Nanobody design against a putative Se/S carrier protein-like domain-containing protein from Halanaerobiales

Target sequence: MEEKQKYNLIIFNSTHQALAAEDLLLAANCKFNLVPILPEISADCGLAIRFQIEQTEILNLLKQAKIEMAGYYKVVKSGINKNITQLEI

Starting nanobody, numbered sequentially along the chain: QVQLVESGGGLVQAGGSLRLSCAASGSLFSAFNLGWYRQAPGKERELVAAIDSGGSTNYADSVKGRFTISRDNAKNTVYLQMNSLKPEDTAVYYCNFILNWRRGGLLGKVEYWGKGTPVTVSS

Predicted starting complex, target first:
């Protein structure tokens, strides 16, 4: 039985917003990755912030900084399978 | 949701002491600059004391030598020790958490405020 990986993704309307989010999270010493948007979410090339599901403060920080977000997702990965659930911002 | 909870306010005689505490939820506390502000009735909110993420402190002239700000990053708490209290220290005291960051070429700020704790110093 393969171990499941769980993580959150936040996607943005523009590269500028994604880079602003990165700058904010670096300033706050948050643990995260800047990654491409999953093809399952959008056919367009773009950037997303990936972080652990326990880090609930990241969404709140982005909201407080008034960084517009295009989507918020939970990803559960088991082997090659991904289950993507859209969450409410 | 980040919430700031102040405690330690109340009524005290002139010359007395109070210790205010402000606790935050979450793991981001150590990156923030922290401060205490106060607002007396009919007056503008003013800075009382600040402590940055590196531990450097700054005080209003009116409280210097009497008040001490400190932070405990393990407890996500900022303190204000208030000694030699005067009637003019009567105010609602607010804690404030600020994160400064660069948003492209512009300076950005994330800011949280507590709801305030009243302090009354009687003569």
């Amino acid at each position: 039985m393969e171990e499941k990986q769980k993580y959150n993704l936040i996607i943005f309307n523009s590269t500028h917003q994604a880079l602003a989010a990165e700058d904010l999270l670096l300033a706050a010493n948050c643990k995260f990755n800047l990654v491409p948007i999953l093809p399952e979410i959008s056919a367009d090339c773009g950037l997303a912030i990936r972080f652990q599901i326990e880090q609930t403060e990241i969404l709140n920080l982005l909201k407080q900084a008034k960084i517009e977000m295009a989507g918020y997702y939970k990803v559960v990965k088991s082997g090659i399978n991904k289950n993507i659930t859209q969450l409410e911002i | 949701q980040v919430q700031l909870v102040e405690s330690g306010g109340g009524l005290v005689q002139a010359g007395g002491s109070l210790r205010l505490s402000c606790a935050a939820s979450g793991s981001l506390f150590s990156a923030f600059n922290l401060g205490w502000y106060r607002q007396a009735p009919g007056k503008e909110r003013e800075l009382v004391a600040a402590i940055d993420s590196g531990g450097s402190t700054n005080y209003a002239d009116s409280v210097k030598g009497r008040f001490t700000i400190s932070r405990d990053n393990a407890k996500n708490t900022v303190y204000l020790q208030m000694n030699s209290l005067k009637p003019e220290d009567t105010a609602v005291y607010y804690c404030n958490f600020i994160l400064n960051w660069r948003r492209g070429g512009l300076l950005g700020k994330v800011e949280y405020w507590g709801k305030g704790t009243p302090v009354t110093v009687s003569s």

All structures here are computed, and every effect on binding is a prediction drawn from them, not a measurement.

1. In the starting binder, Gly26 in CDR1 has no lasting target contact, while Leu99 in CDR3 rests against target Ala27 and Ala28. Would Gly26 to Arg with Leu99 to Phe count as affinity maturation? Prediction: No, it erodes affinity. The variant cannot be placed on the target with confidence. A phenyl ring may fit the two alanines less well than leucine, though the arginine could also be responsible. The starting design remains the parent, the best design so far.

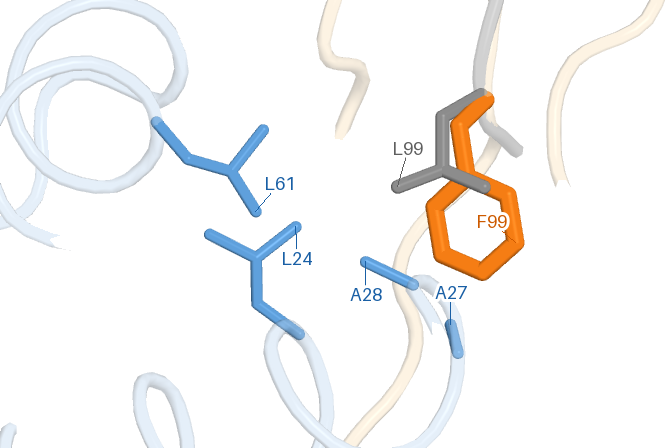
Leu99 to Phe, overlaid on the parent's pose near target Leu24, Ala27, Ala28 and Leu61, with the old side chain gray, the new one orange and target residues blue. In every panel, a dashed line is a polar contact in that particular model; the description keeps to bonds found in a majority of the models.

2. Binder Ser27 grazes target Glu57, binder Ala31 sits against target Ala28, and binder Arg103 brushes target Ala20, Ala65, Lys66 and Ile67. Are Ser27 to Asn, Ala31 to Ser and Arg103 to Val together favourable or unfavourable for binding? Prediction: Strongly unfavourable. No reliable binding mode emerges, and the parent stays. Serine may suit a small nonpolar contact poorly, and valine lacks arginine's reach and hydrogen-bond donors.

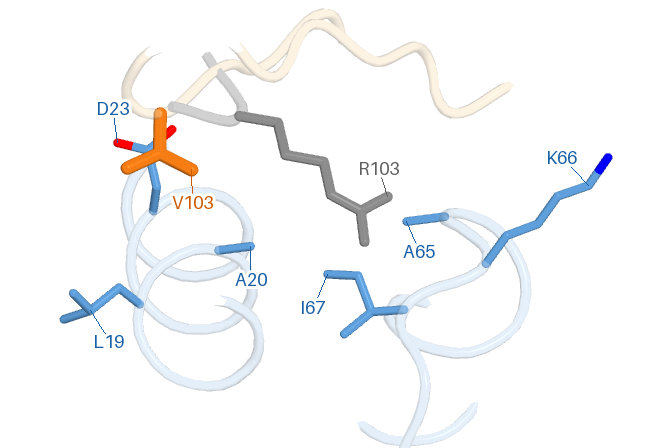
Arg103 to Val, with target Ala20, Asp23, Ala65, Lys66 and Ile67.

3. Binder Trp101 lies against target Ala20, Asp23, Leu24 and Ile67. The backbone of binder Glu111 hydrogen-bonds to target Gln64, and Asp52 in CDR2 has no regular contact. How would binding shift with Asp52 to Thr, Trp101 to Phe and Glu111 to Asn? Prediction: It would probably strengthen. Phe101 keeps the tryptophan's partners and adds target Ala65, Asn111 preserves the backbone bond, and Thr52 still makes no steady contact. Binder Arg102 now meets target Asp23, and Arg103 hydrogen-bonds to the backbone of target Lys66. The smaller ring may let CDR3 settle better, and removing two negative charges may help near an acidic surface. All three replacements enter the new parent.

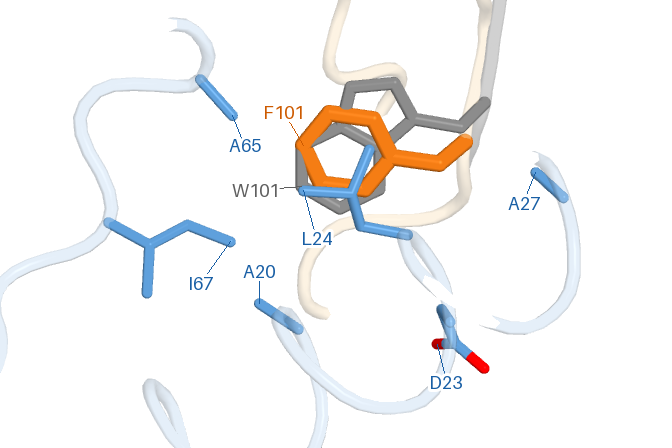
Trp101 to Phe among target Ala20, Asp23, Leu24, Ala65 and Ile67.

4. Binder Ala31 touches target Ala28, binder Asn100 skims target Ala27, and binder Leu34 has no stable contact. True or false: Ala31 to Gly, Leu34 to Tyr and Asn100 to Ser make this a weaker binder. Prediction: True, it becomes much weaker. The complex is too uncertain to assign contacts, and the parent is kept. Glycine removes the methyl group that meets the target, and tyrosine at a usually buried position may disturb the nanobody's core.

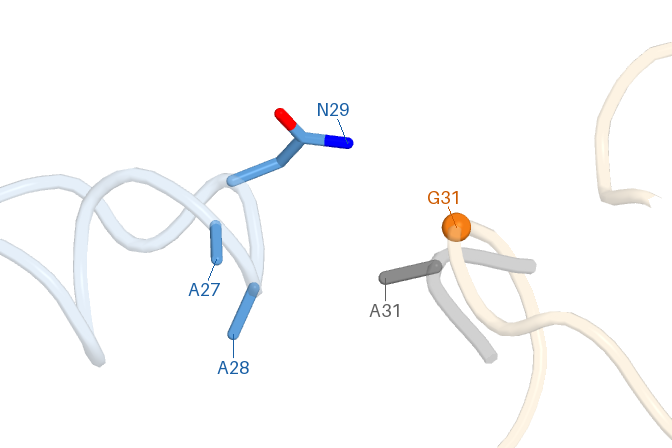
Ala31 to Gly, overlaid on the parent's pose beside target Ala27, Ala28 and Asn29.

5. Target Gln64 hydrogen-bonds to the backbone of binder Asn111 and lies against binder Tyr112, while binder Ser27 only grazes target Glu57. Would Ser27 to Arg, Asn111 to Gly and Tyr112 to Phe be considered an affinity-maturing change? Prediction: No, it erodes affinity sharply. The variant finds no dependable position and is dropped. Glycine can still form a backbone bond, but its flexibility may loosen this stretch, and phenylalanine lacks the tyrosine hydroxyl.

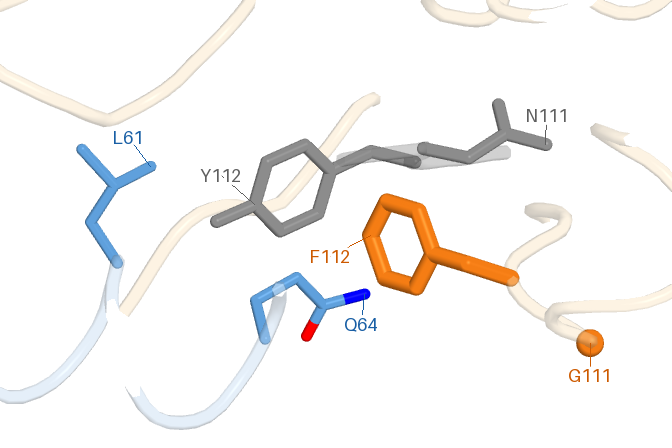
Tyr112 to Phe and Asn111 to Gly, overlaid on the parent's pose near target Leu61 and Gln64.

6. Binder Arg102 lies against target Asp23, and binder Tyr112 against target Gln64. State whether Arg102 to Tyr with Tyr112 to Thr is favourable or unfavourable for binding. Prediction: Very unfavourable. With no trustworthy arrangement of the two proteins, the parent stands. The pair removes a positive charge beside an aspartate and a broad ring beside a glutamine, and either loss could matter.

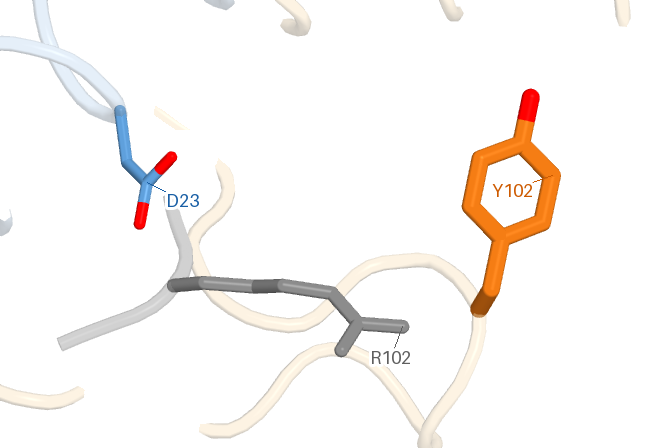
Arg102 to Tyr, overlaid on the parent's pose next to target Asp23.

7. Neither Ile98 nor Gly108, both in the binder's CDR3, holds a steady contact with the target. How would binding shift if the binder took on Ile98 to Glu and Gly108 to Ala? Prediction: It would probably strengthen. The new residues make no lasting contact either, but binder Arg103 gains a hydrogen bond to target Gln17 and settles against target Ala20, while binder Arg102 loosens from target Asp23. The effect appears indirect, perhaps because alanine limits the loop's flexibility or glutamate alters its preferred shape. This variant becomes the parent.

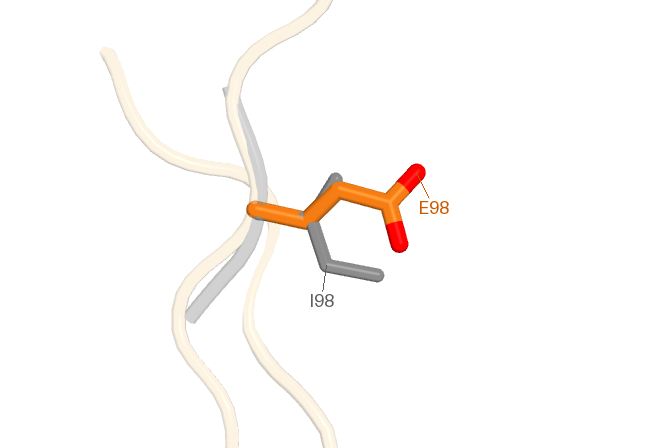
Ile98 to Glu, with no target residue close enough to be drawn.

8. Binder Phe101 now touches target Asp23, Leu24 and Ala65, and binder Arg102 brushes target Ala20 and Asp23. Binder Arg103 lies along target Ala20 and Ile67 and hydrogen-bonds to Gln17 and the backbone of Ala65 and Lys66. True or false: Phe101 to Leu, Arg102 to Pro and Arg103 to Ile weaken binding. Prediction: True, and by a wide margin. The model offers no convincing complex, so the parent holds. Isoleucine cannot supply arginine's side-chain hydrogen bonds, leucine lacks the flat ring, and proline may bend the loop.

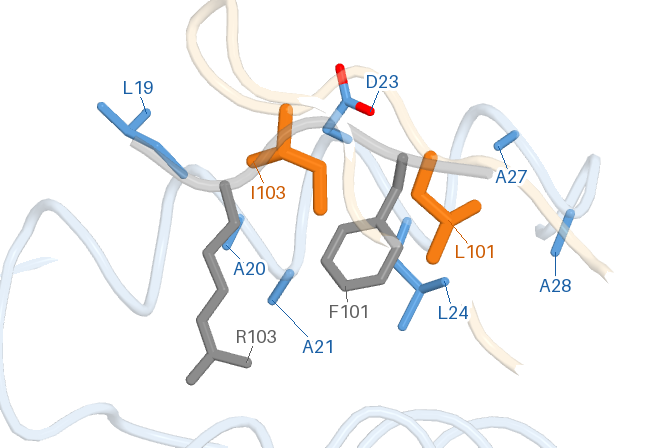
Arg103 to Ile and Phe101 to Leu, overlaid on the parent's pose near target Ala20, Asp23 and Leu24.

9. Binder Arg102 lightly touches target Ala20 and Asp23, while Arg103 links target Gln17 to the backbone of Ala65 and Lys66. Would Arg102 to Thr with Arg103 to Glu mature affinity? Prediction: No, it erodes affinity severely. The binder adopts a different pose, with Thr102 grazing target Leu38 and Glu103 touching Leu38 and forming a salt bridge with target Lys82. Glutamate cannot donate hydrogen bonds to backbone carbonyls, which may help explain the move. A new salt bridge need not signal a better interface, and the parent is retained.

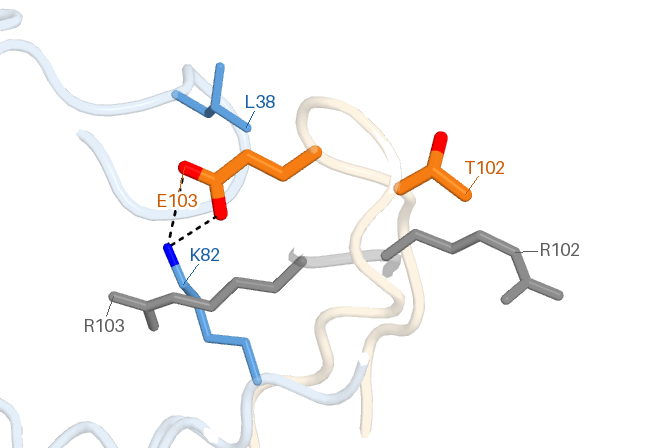
Arg103 to Glu and Arg102 to Thr, shown on superimposed binders with target Leu38 and Lys82.

10. Binder Ser27 skims target Glu57, while the Asn111 backbone and Tyr112 both engage target Gln64. Is the combination of Ser27 to Tyr, Asn111 to Pro and Tyr112 to Asn favourable or unfavourable? Prediction: Markedly unfavourable. Its placement is unresolved, and it is set aside. Proline restricts the backbone and has no amide hydrogen, which could disrupt the bonding around Gln64, and asparagine offers less surface than tyrosine.

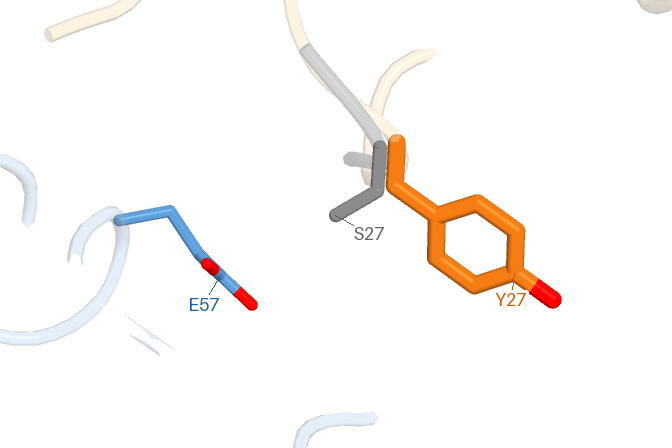
Ser27 to Tyr, overlaid on the parent's pose beside target Glu57.

11. In CDR1, binder Leu28 rests against target Glu57, and binder Phe32 just reaches target Leu61. How would binding respond to Leu28 to Val and Phe32 to Ala? Prediction: It would likely weaken a great deal. No well-defined complex results, and the parent is unchanged. Both replacements shorten hydrophobic side chains, so CDR1 may lose reach toward the target, its own internal support, or both.

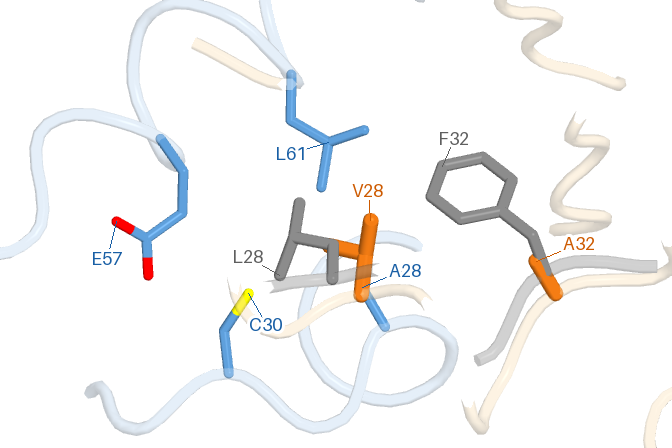
Leu28 to Val and Phe32 to Ala, with target Ala28, Cys30, Glu57 and Leu61.

12. Binder Leu99 covers target Ala27 and Ala28, Phe101 meets target Asp23, Leu24 and Ala65, and Tyr112 meets target Gln64. True or false: Leu99 to Phe, Phe101 to Leu and Tyr112 to Phe give a weaker binder. Prediction: True, it becomes far weaker. The variant cannot be docked reliably and is discarded. Each replacement looks conservative, yet together they alter three contact points, suggesting that shape matters here as well as hydrophobicity.

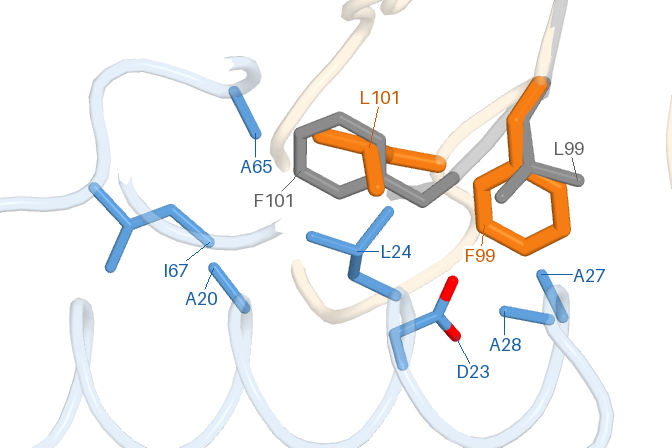
Phe101 to Leu and Leu99 to Phe, overlaid on the parent's pose near target Asp23, Leu24, Ala27, Ala28 and Ala65.

13. Binder Ala31 and Leu99 share target Ala28, with Leu99 also on Ala27, and binder Phe101 touches target Asp23, Leu24 and Ala65. Would Ala31 to Lys, Leu99 to Trp and Phe101 to Met be an affinity-maturing change? Prediction: No, affinity falls steeply. The binding mode becomes uncertain, and the parent carries on. Lysine and tryptophan may crowd a close approach to the target's helix, while methionine trades a rigid ring for a flexible chain.

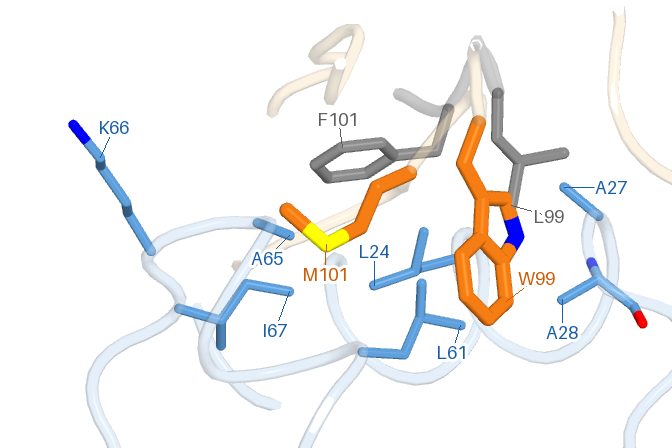
Leu99 to Trp and Phe101 to Met, overlaid on the parent's pose near target Leu24, Ala27, Ala28 and Ala65.

14. Binder Leu28 contacts target Glu57, and binder Leu99 contacts target Ala27 and Ala28. State whether Leu28 to His with Leu99 to Asn is favourable or unfavourable for binding. Prediction: Heavily unfavourable. No credible pose is found, so neither replacement is kept. Asparagine is close to leucine in size, but alanine methyl groups offer its amide no hydrogen-bond partner. The histidine may contribute too.

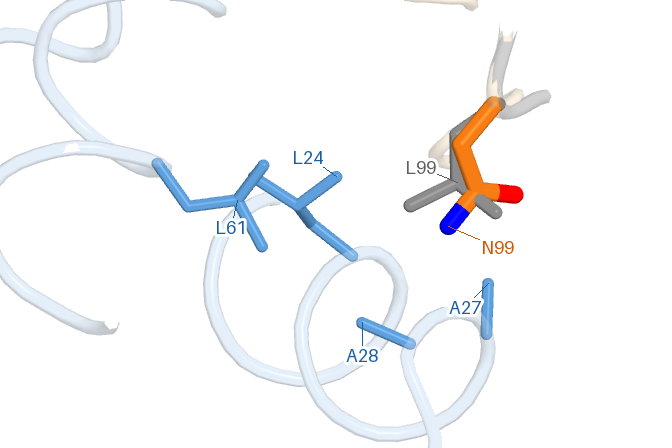
Leu99 to Asn, overlaid on the parent's pose near target Leu24, Ala27, Ala28 and Leu61.

15. Binder Asn100 brushes target Ala27, while Leu106 and Leu107, further along CDR3, have no consistent target contact. How would binding shift with Asn100 to Arg, Leu106 to Gly and Leu107 to Ile? Prediction: It would probably strengthen. Arg100 still only brushes Ala27, and Gly106 and Ile107 make no steady contact. Binder Arg102 regains target Asp23, while Arg103 gives up target Ile67. These contacts do not clearly explain the gain, though added positive charge or an easier loop turn could help. All three pass into the new parent.

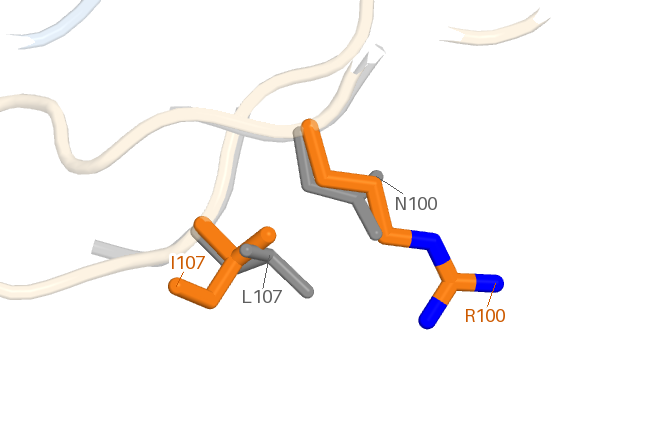
Asn100 to Arg and Leu107 to Ile, with no target residue near enough to be drawn.

16. Binder Phe101 sits against target Leu24, Ala65 and Ile67, and binder Arg102 against target Asp23. True or false: Phe101 to Gly with Arg102 to Ala makes a weaker binder. Prediction: True, it becomes much weaker. Gly101 merely skims target Asp23, Leu24 and Ala27. Ala102 hydrogen-bonds through its backbone to target Asp23 and touches Leu26 and Ala27, while binder Leu99 reaches target Leu24. Binder Arg103 leaves target Ala20, Ala65 and Lys66 for a salt bridge with Glu22 and a backbone bond to Asp23. These new contacts apparently cannot make up for the lost ring and arginine interactions, and the parent stays.

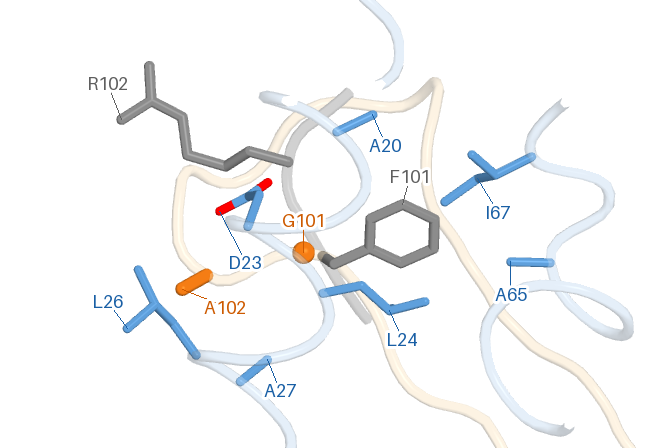
Phe101 to Gly and Arg102 to Ala, with target Asp23, Leu24, Leu26, Ala27, Ala65 and Ile67.

The best design overall is the one from round 15, which also carries the replacements of rounds 3 and 7. It is predicted to bind far better than the starting design, with moderate confidence in the modelled interface.

Final sequence: QVQLVESGGGLVQAGGSLRLSCAASGSLFSAFNLGWYRQAPGKERELVAAITSGGSTNYADSVKGRFTISRDNAKNTVYLQMNSLKPEDTAVYYCNFELRFRRGGGIAKVNYWGKGTPVTVSS

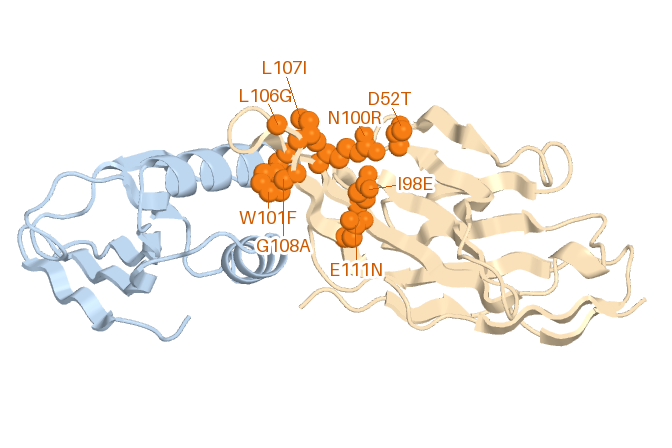
The whole final complex, with the target pale blue, the binder pale orange and side chains that differ from the start as orange spheres.

The predictions favor a binder that covers the target's nonpolar helical surface and hydrogen-bonds at its edges. In CDR3, that means leucine at 99 against target Ala27, Ala28 and Leu61, and phenylalanine at 101 against target Leu24, Ala65 and Ile67. They favor arginine at 102 beside target Asp23, and at 103 to reach target Gln17 and the backbone of Ala65 and Lys66. Binder Val110, never varied, covers target Leu61, Gln64 and Ala65, while the Asn111 backbone and Tyr112 ring engage Gln64. In CDR1, Leu28 meets target Glu57 and the small Ala31 meets target Ala28.

The predictions argue against bulky or polar residues at 99, losing the ring at 101, removing the arginines at 102 and 103, glycine or proline at 111, and replacing Leu28, Ala31 or Tyr112. CDR3 positions with little direct contact appear to leave more room for improvement. Every round combines replacements, so these preferences are inferences from groups of changes.